Interviewer: The target is gamma-D-glutamyl-L-diamino acid endopeptidase 1 from Bacillaceae, possibly one domain of it: MKIYARTGDSLWYYSQIFSLPLQLVFDANNSVTPTKLQTGMIVEIPCYKLDHYQLKEGDTLWGISRSFQMPLDRLILVNQSVNPIKLSVGDCILIPTRLSELHSSNNPITK

The starting design is a 77-residue minibinder: MSAAEMLRYLINYLEKTDKAEEVWILALEMINEDPESFYQMPNFVGEVGQVFDEAETEEELVASLKRKLEEKLAENQ

This is the structural model for those sequences.
Amino acid sequence: MKIYARTGDSLWYYSQIFSLPLQLVFDANNSVTPTKLQTGMIVEIPCYKLDHYQLKEGDTLWGISRSFQMPLDRLILVNQSVNPIKLSVGDCILIPTRLSELHSSNNPITK
Amino acid sequence: MSAAEMLRYLINYLEKTDKAEEVWILALEMINEDPESFYQMPNFVGEVGQVFDEAETEEELVASLKRKLEEKLAENQ
Repeated sequence: MKIYARTGDSLWYYSQIFSLPLQLVFDANNSVTPTKLQTGMIVEIPCYKLDHYQLKEGDTLWGISRSFQMPLDRLILVNQSVNPIKLSVGDCILIPTRLSELHSSNNPITK
Repeated sequence: MSAAEMLRYLINYLEKTDKAEEVWILALEMINEDPESFYQMPNFVGEVGQVFDEAETEEELVASLKRKLEEKLAENQ
């Protein structure tokens, strides 16, 4: 999964926001990983997929982040093309789901 | 823009509108356009994000965000 780096963010911060081991984030970005990320640089976030969510009456990004039990900034980082002030009912946003959460019991031979 | 000037702007916006989510978006935009305020407060994004993550109601969110911004302002005056 790809995001665009914001001014002042770090790969460490993204590891915290996406609940990933720091080394996993480093390994996904090892080809060019400056000490301070350049604004707009593409950052790879491993072990996530994006699902679509259609906005309902009264939704806000904060309320949605509470409903999906994720940090608000995780939701903002994957929806960088969305203007939260202009959200309307029926608009679609992206919901990041950690693949391990979908397959947390990924023990195919569990009996 | 200094950290204090940014914080005063954000506090005034929050007091006038009670729109905590918009305050967050404005702060991110201000940092992106003029990062001097970020370099004066390197943990700002994480600390403010935690306010949003810990609040359980909109009323609590607005009150806690205002308190956090006022705390940061006092630290940067």

Where do they meet?

Designer: The site includes the target's helical Trp12, Tyr13, Leu61, Trp62, Arg66, Leu72, Asp73 and Ile76, with loop residues such as Thr7, Gly8, Pro71, Pro84 and Ile85. Every structure and binding outcome here is predicted, and none is measured.

Interviewer: Each round builds on the parent, the best design so far. The first is Y13E/F38Y. Binder Tyr13 has no steady contact, and binder Phe38 rests on target Gly8. Could this boost binding?

Designer: No, predicted binding falls sharply, with no reliable bound pose. A hydroxyl may fit poorly against Gly8, or glutamate may unsettle the binder's first helix, but the effects can't be separated.

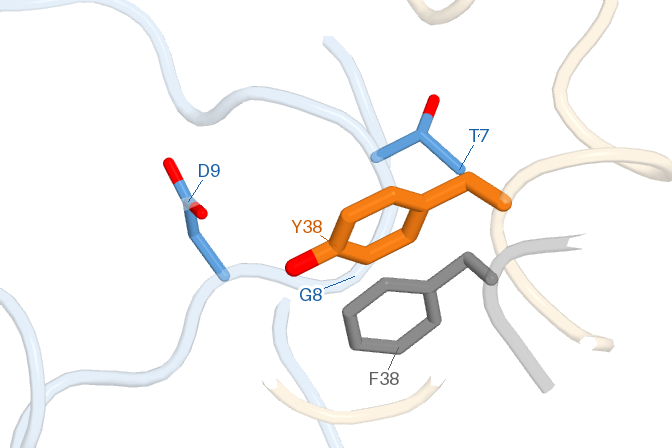
F38Y near target Thr7, Gly8 and Asp9, with the old side chain gray, the new one orange and target residues blue. Here and below, any dashes link polar atoms that lie close in one sampled model; the discussion ignores those that don't recur across predictions.

Interviewer: Binder Asp53 touches target Pro71 and hydrogen-bonds to the Leu72 backbone, while its own backbone bonds to Arg66. Is D53L better, worse or a tie?

Designer: Far worse in the prediction, and the binder's placement becomes uncertain. Leucine's side chain can't accept a hydrogen bond, so it probably gives up an anchor to Leu72.

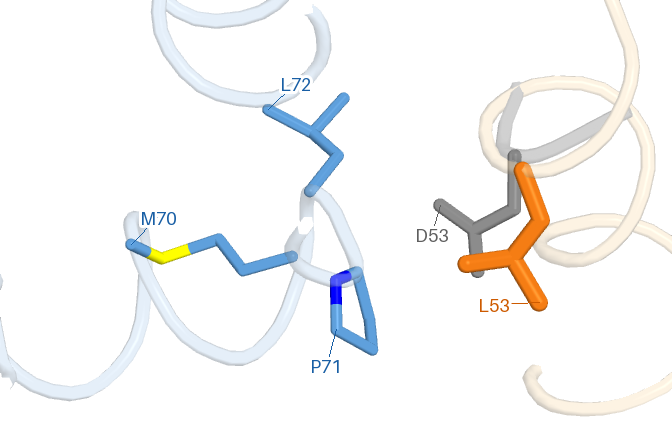
D53L laid onto the parent's pose, beside target Met70, Pro71 and Leu72.

Interviewer: Binder Glu21, in helix 2, lies against target Leu61 and hydrogen-bonds to the backbone there and at Trp62. Does binding survive E21D intact?

Designer: No, it is predicted to weaken. Aspartate keeps the Leu61 interactions but loses the bond to Trp62. The charge is the same, so the shorter reach is the likely cause.

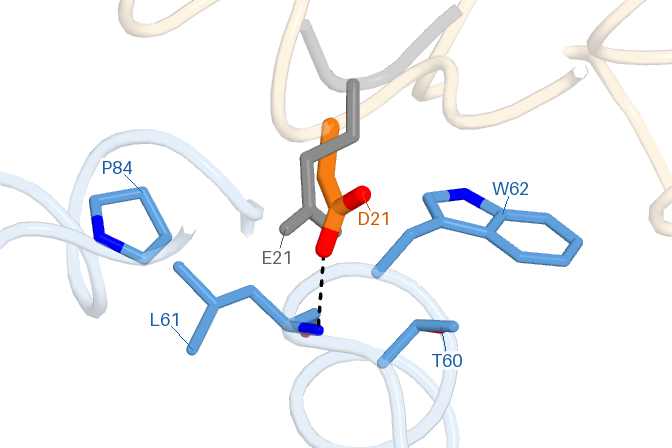
E21D among target Thr60, Leu61, Trp62 and Pro84.

Interviewer: Binder Tyr39 has no consistent partner, and binder Glu58 leans on target Trp62. Does Y39D/E58D leave binding unchanged?

Designer: No, computed binding goes down. Asp39 finds no partner either, and Asp58 only grazes Trp62. Binder Phe38 leaves target Gly8, while binder Leu28 picks up target Ile76. Asp39 may disturb helix 3, which carries Phe38, but neither substitution can be blamed alone.

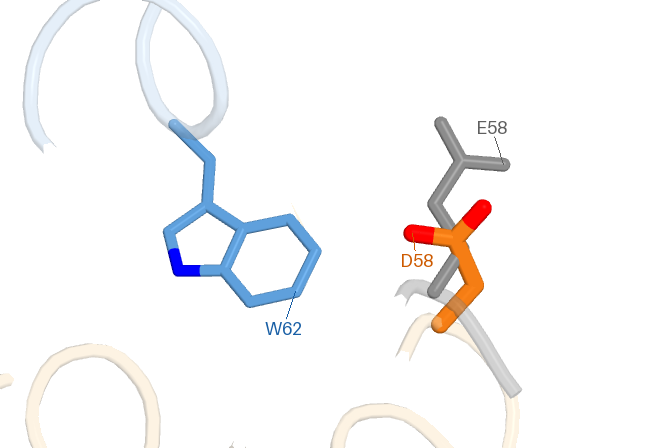
E58D beside target Trp62.

Interviewer: Binder Pro35 sits against target Thr7, and Glu58 against target Trp62. Is P35D/E58R likely to gain or lose affinity?

Designer: It is expected to lose a great deal, and no dependable complex emerges. Either a new negative charge near Thr7 or the reversed charge near Trp62 could be responsible.

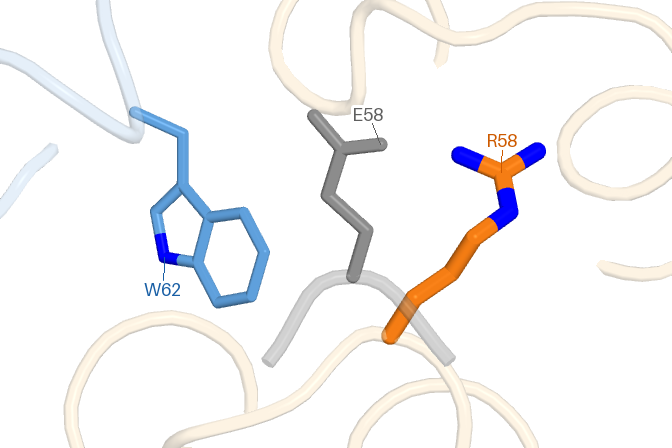
E58R beside target Trp62.

Interviewer: Binder Asn32 just brushes target Thr7 and Thr39. Does N32W favor or disfavor complex formation?

Designer: The prediction disfavors it, leaving no trustworthy pose. An indole may be too bulky beside these loops.

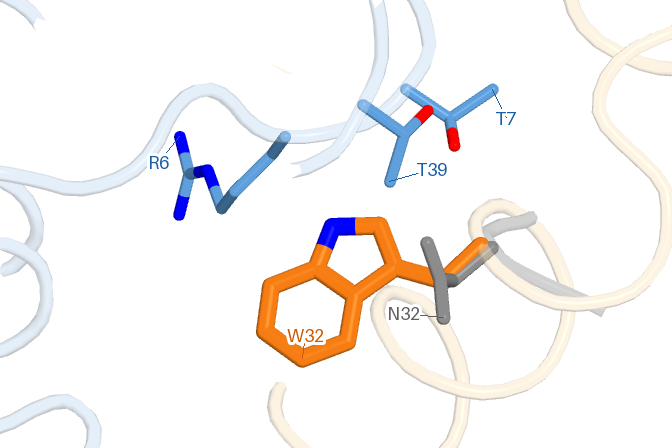
N32W laid onto the parent's pose, near target Arg6, Thr7 and Thr39.

Interviewer: Binder Trp24, in helix 2, covers target Asp73 and Ile76. Could W24H strengthen binding?

Designer: No, modelled binding drops steeply, and the binder has no clear placement. Histidine is probably too polar to replace a hydrophobic ring against Ile76.

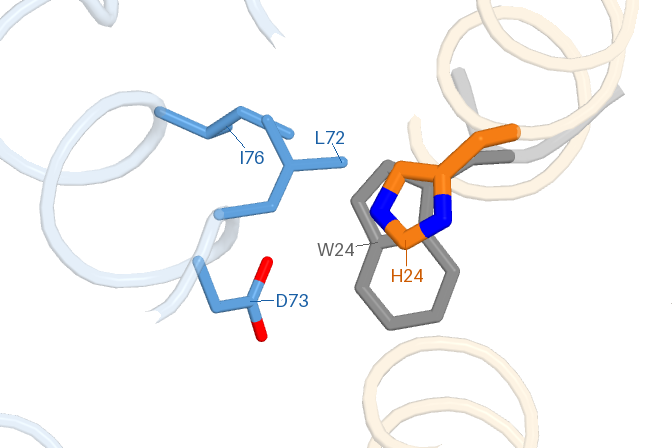
W24H facing target Leu72, Asp73 and Ile76.

Interviewer: E21F replaces the glutamate that bonds to the backbone of target Leu61 and Trp62. Better, worse or a tie?

Designer: Worse, as computed. Phenylalanine nestles against target Leu61, Leu72 and Pro84, but that nonpolar contact apparently doesn't repay the lost hydrogen bonds.

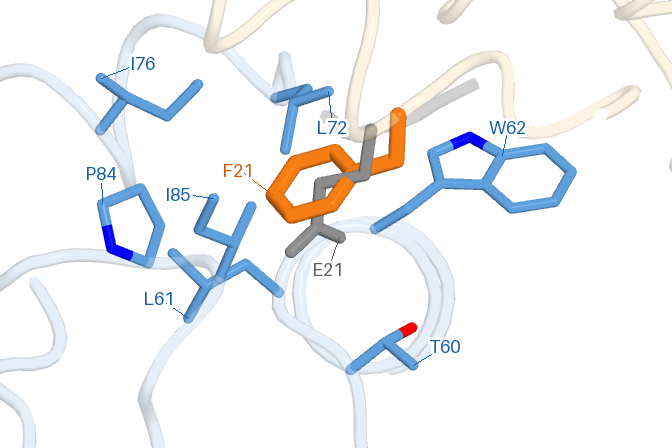
E21F with the surrounding target residues, including Leu61, Trp62, Leu72 and Pro84.

Interviewer: The binder's own Leu61, in helix 5, presses on target Trp62. Does binding come through L61F intact?

Designer: No, it is predicted to weaken greatly, with no convincing pose. The larger, rigid ring may crowd Trp62 or disrupt the binder's own helix packing.

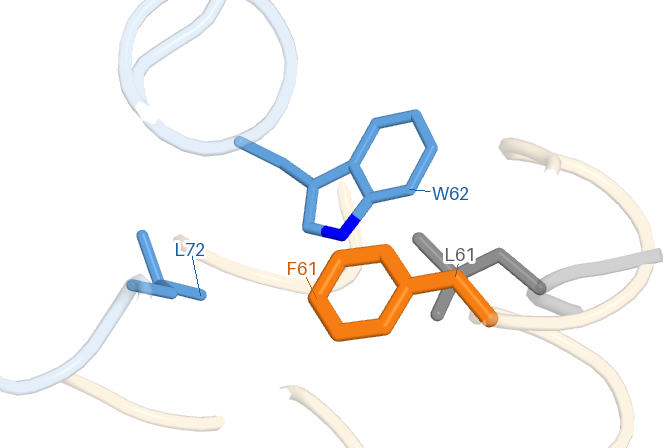
The binder's L61F near target Trp62 and Leu72.

Interviewer: P35A/E70N changes the proline touching target Thr7 and binder Glu70, which has no steady target contact. Does binding stay the same?

Designer: No, predicted binding goes up, and this replaces the starting design as the parent. Ala35 only skims Thr7, and Asn70 has no lasting partner, so the contacts don't explain the gain.

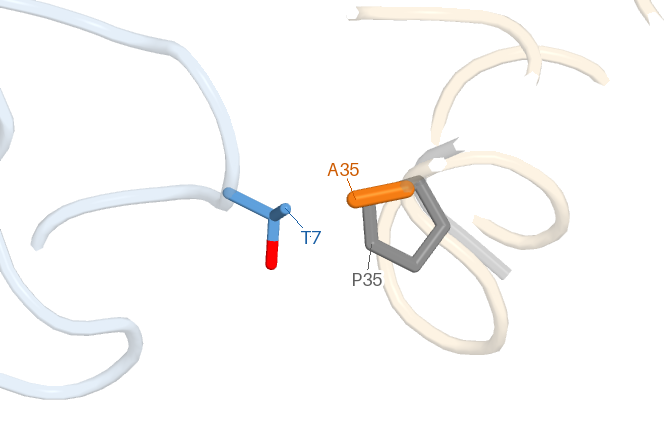
P35A beside target Thr7.

Interviewer: Binder Gly46, in helix 4, hardly reaches target Tyr13. Should G46F gain or lose affinity?

Designer: It is expected to gain, and it joins the parent. Phe46 lies against target Trp12 and Tyr13, plausibly covering aromatic surface that glycine leaves bare. Replacing glycine may also steady the helix. Elsewhere, target Arg66 gains a salt bridge with binder Asp53 and loses its bond to the backbone of binder Ala55.

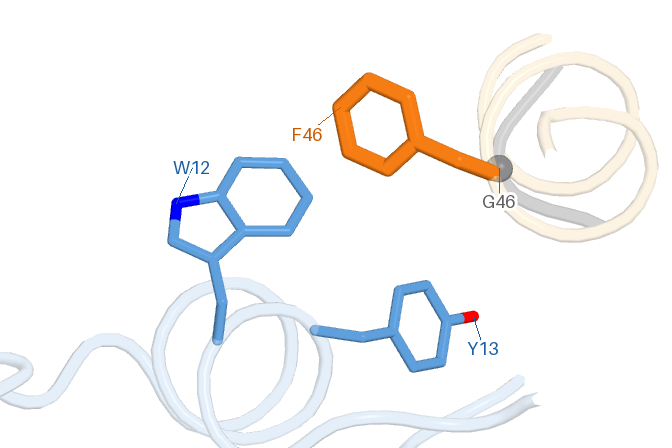
G46F beside target Trp12 and Tyr13.

Interviewer: A35P restores proline where alanine grazes target Thr7. Is complex formation favored or disfavored?

Designer: Neither, in the prediction, so Ala35 stays. Proline regains the fuller Thr7 contact without evident benefit. That hints that E70N contributes to the earlier gain, though the background now differs by G46F.

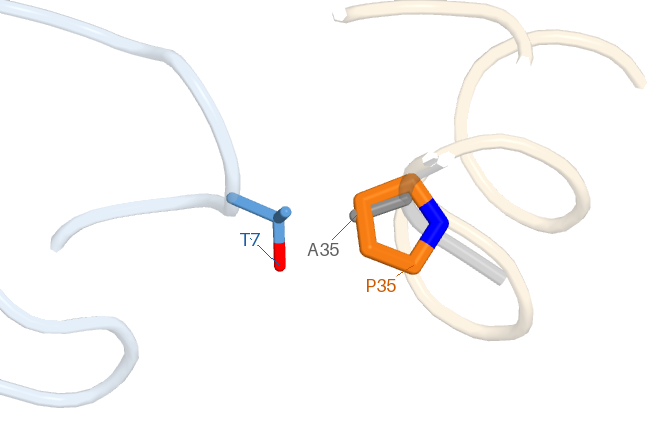
A35P beside target Thr7.

Interviewer: Binder Asn32 now hydrogen-bonds to target Thr7, and Phe46 meets target Trp12 and Tyr13. Could N32Q/F46W boost binding?

Designer: No, computed binding stays about level, and the parent stands. Gln32 touches target Arg6 and Thr7, bonding to both the side chain and backbone of Thr7. Trp46 keeps Tyr13 but trades Trp12 for target Gln16. Both substitutions may be neutral, or they may offset each other.

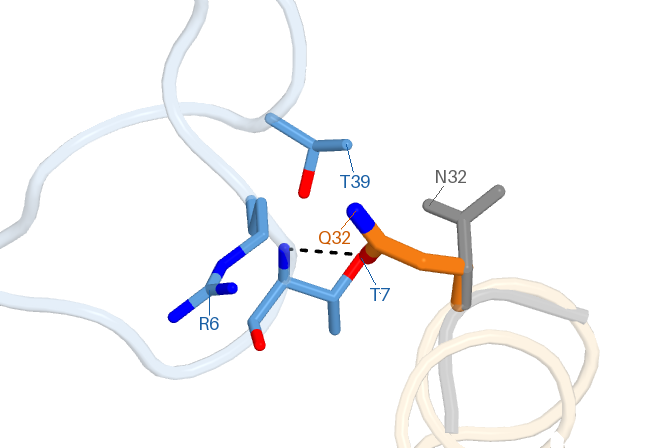
N32Q near target Arg6, Thr7 and Thr39.

Interviewer: W24F replaces the indole lying on target Asp73 and Ile76. Would you call it better, worse or a tie?

Designer: Better by prediction, so it is carried forward. Phe24 touches the same residues, leaving the reason uncertain. Given the histidine result, a compact nonpolar ring may suit this surface best.

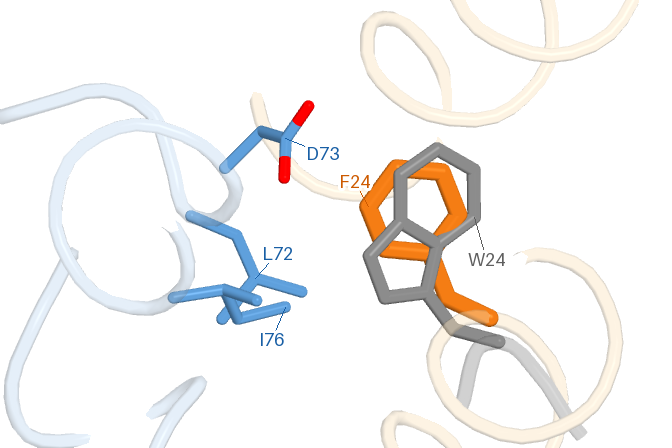
W24F facing target Leu72, Asp73 and Ile76.

Interviewer: Binder Phe52 contacts target Trp62 and Leu72, and its backbone hydrogen-bonds to Trp62. Does binding survive F52L?

Designer: Yes, it is modelled as roughly intact, though the parent keeps Phe52. Leucine loses the ring's contacts but retains the backbone bond, and binder Asp53 settles against target Arg66. The ring seems dispensable, perhaps because that bond needs no particular side chain.

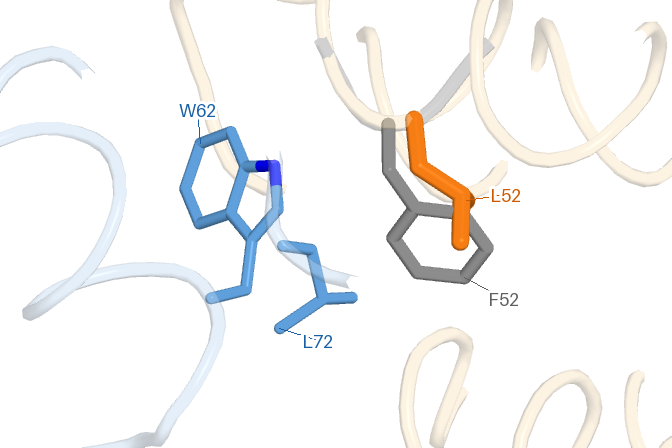
F52L near target Trp62 and Leu72.

Interviewer: E58V removes the glutamate resting on target Trp62. Is binding unchanged?

Designer: Yes, predicted binding is about the same, and Glu58 stays. Valine scarcely reaches Trp62, and binder Glu21 loses a contact with target Thr60. Close contact from position 58 looks optional, which cautions against blaming the Y39D/E58D result on its loss.

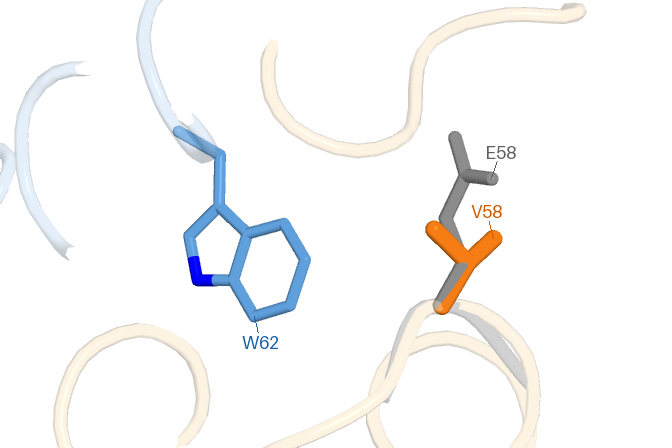
E58V beside target Trp62.

Interviewer: In this parent, Glu21 touches target Thr60, Leu61 and Trp62 and bonds to that leucine's backbone. Is E21H likely to gain or lose affinity?

Designer: It is expected to lose, so Glu21 remains. Histidine touches Thr60 and Trp62 but lacks the backbone bond, the probable cost. Binder Phe24 and Leu28 gain contacts with target Leu72 and Ile76 respectively, while binder Ile31 leaves target Thr7.

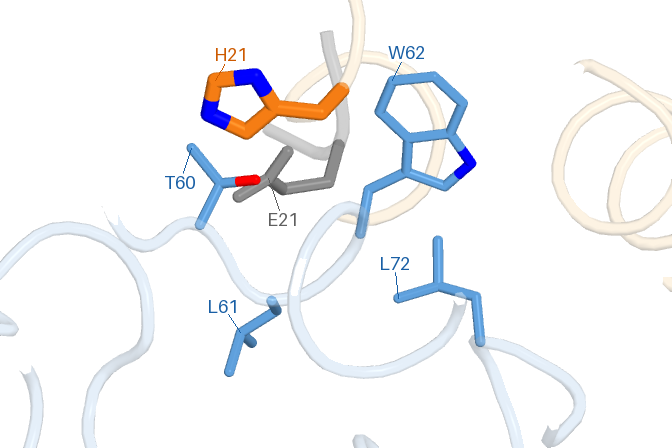
E21H among target Thr60, Leu61, Trp62 and Leu72.

Interviewer: Which design comes out best overall?

Designer: The one carrying W24F/P35A/G46F/E70N, which has a confidently modelled interface and is predicted to bind far better than the start: MSAAEMLRYLINYLEKTDKAEEVFILALEMINEDAESFYQMPNFVFEVGQVFDEAETEEELVASLKRKLNEKLAENQ

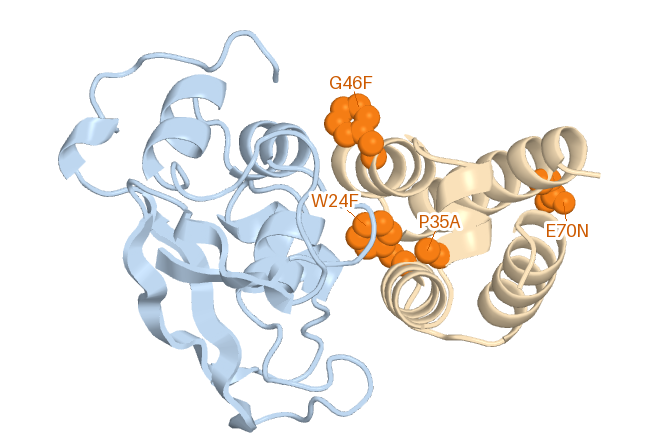
The final complex, with the target pale blue, the binder pale orange and the side chains changed by W24F/P35A/G46F/E70N as orange spheres.

Interviewer: What does this target want from a binder?

Designer: The predictions favor acidic anchors with well-fitted hydrophobic side chains around them. Binder Glu21 reaches the backbone of target Leu61, and binder Asp53 engages target Arg66 and the Leu72 backbone. Phenylalanine is preferred at binder position 24, against target Asp73 and Ile76, and an aromatic ring at 46, against target Trp12 and Tyr13. Leucine suits position 61 beside target Trp62, and an amide suits 32 beside target Thr7.

There appears to be latitude for alanine or proline at binder position 35, phenylalanine or leucine at 52, and glutamate or valine at 58. The predictions argue against shortening Glu21 or swapping it for a ring, making 53 hydrophobic, putting a polar ring at 24, and placing bulky aromatics at 32 or 61.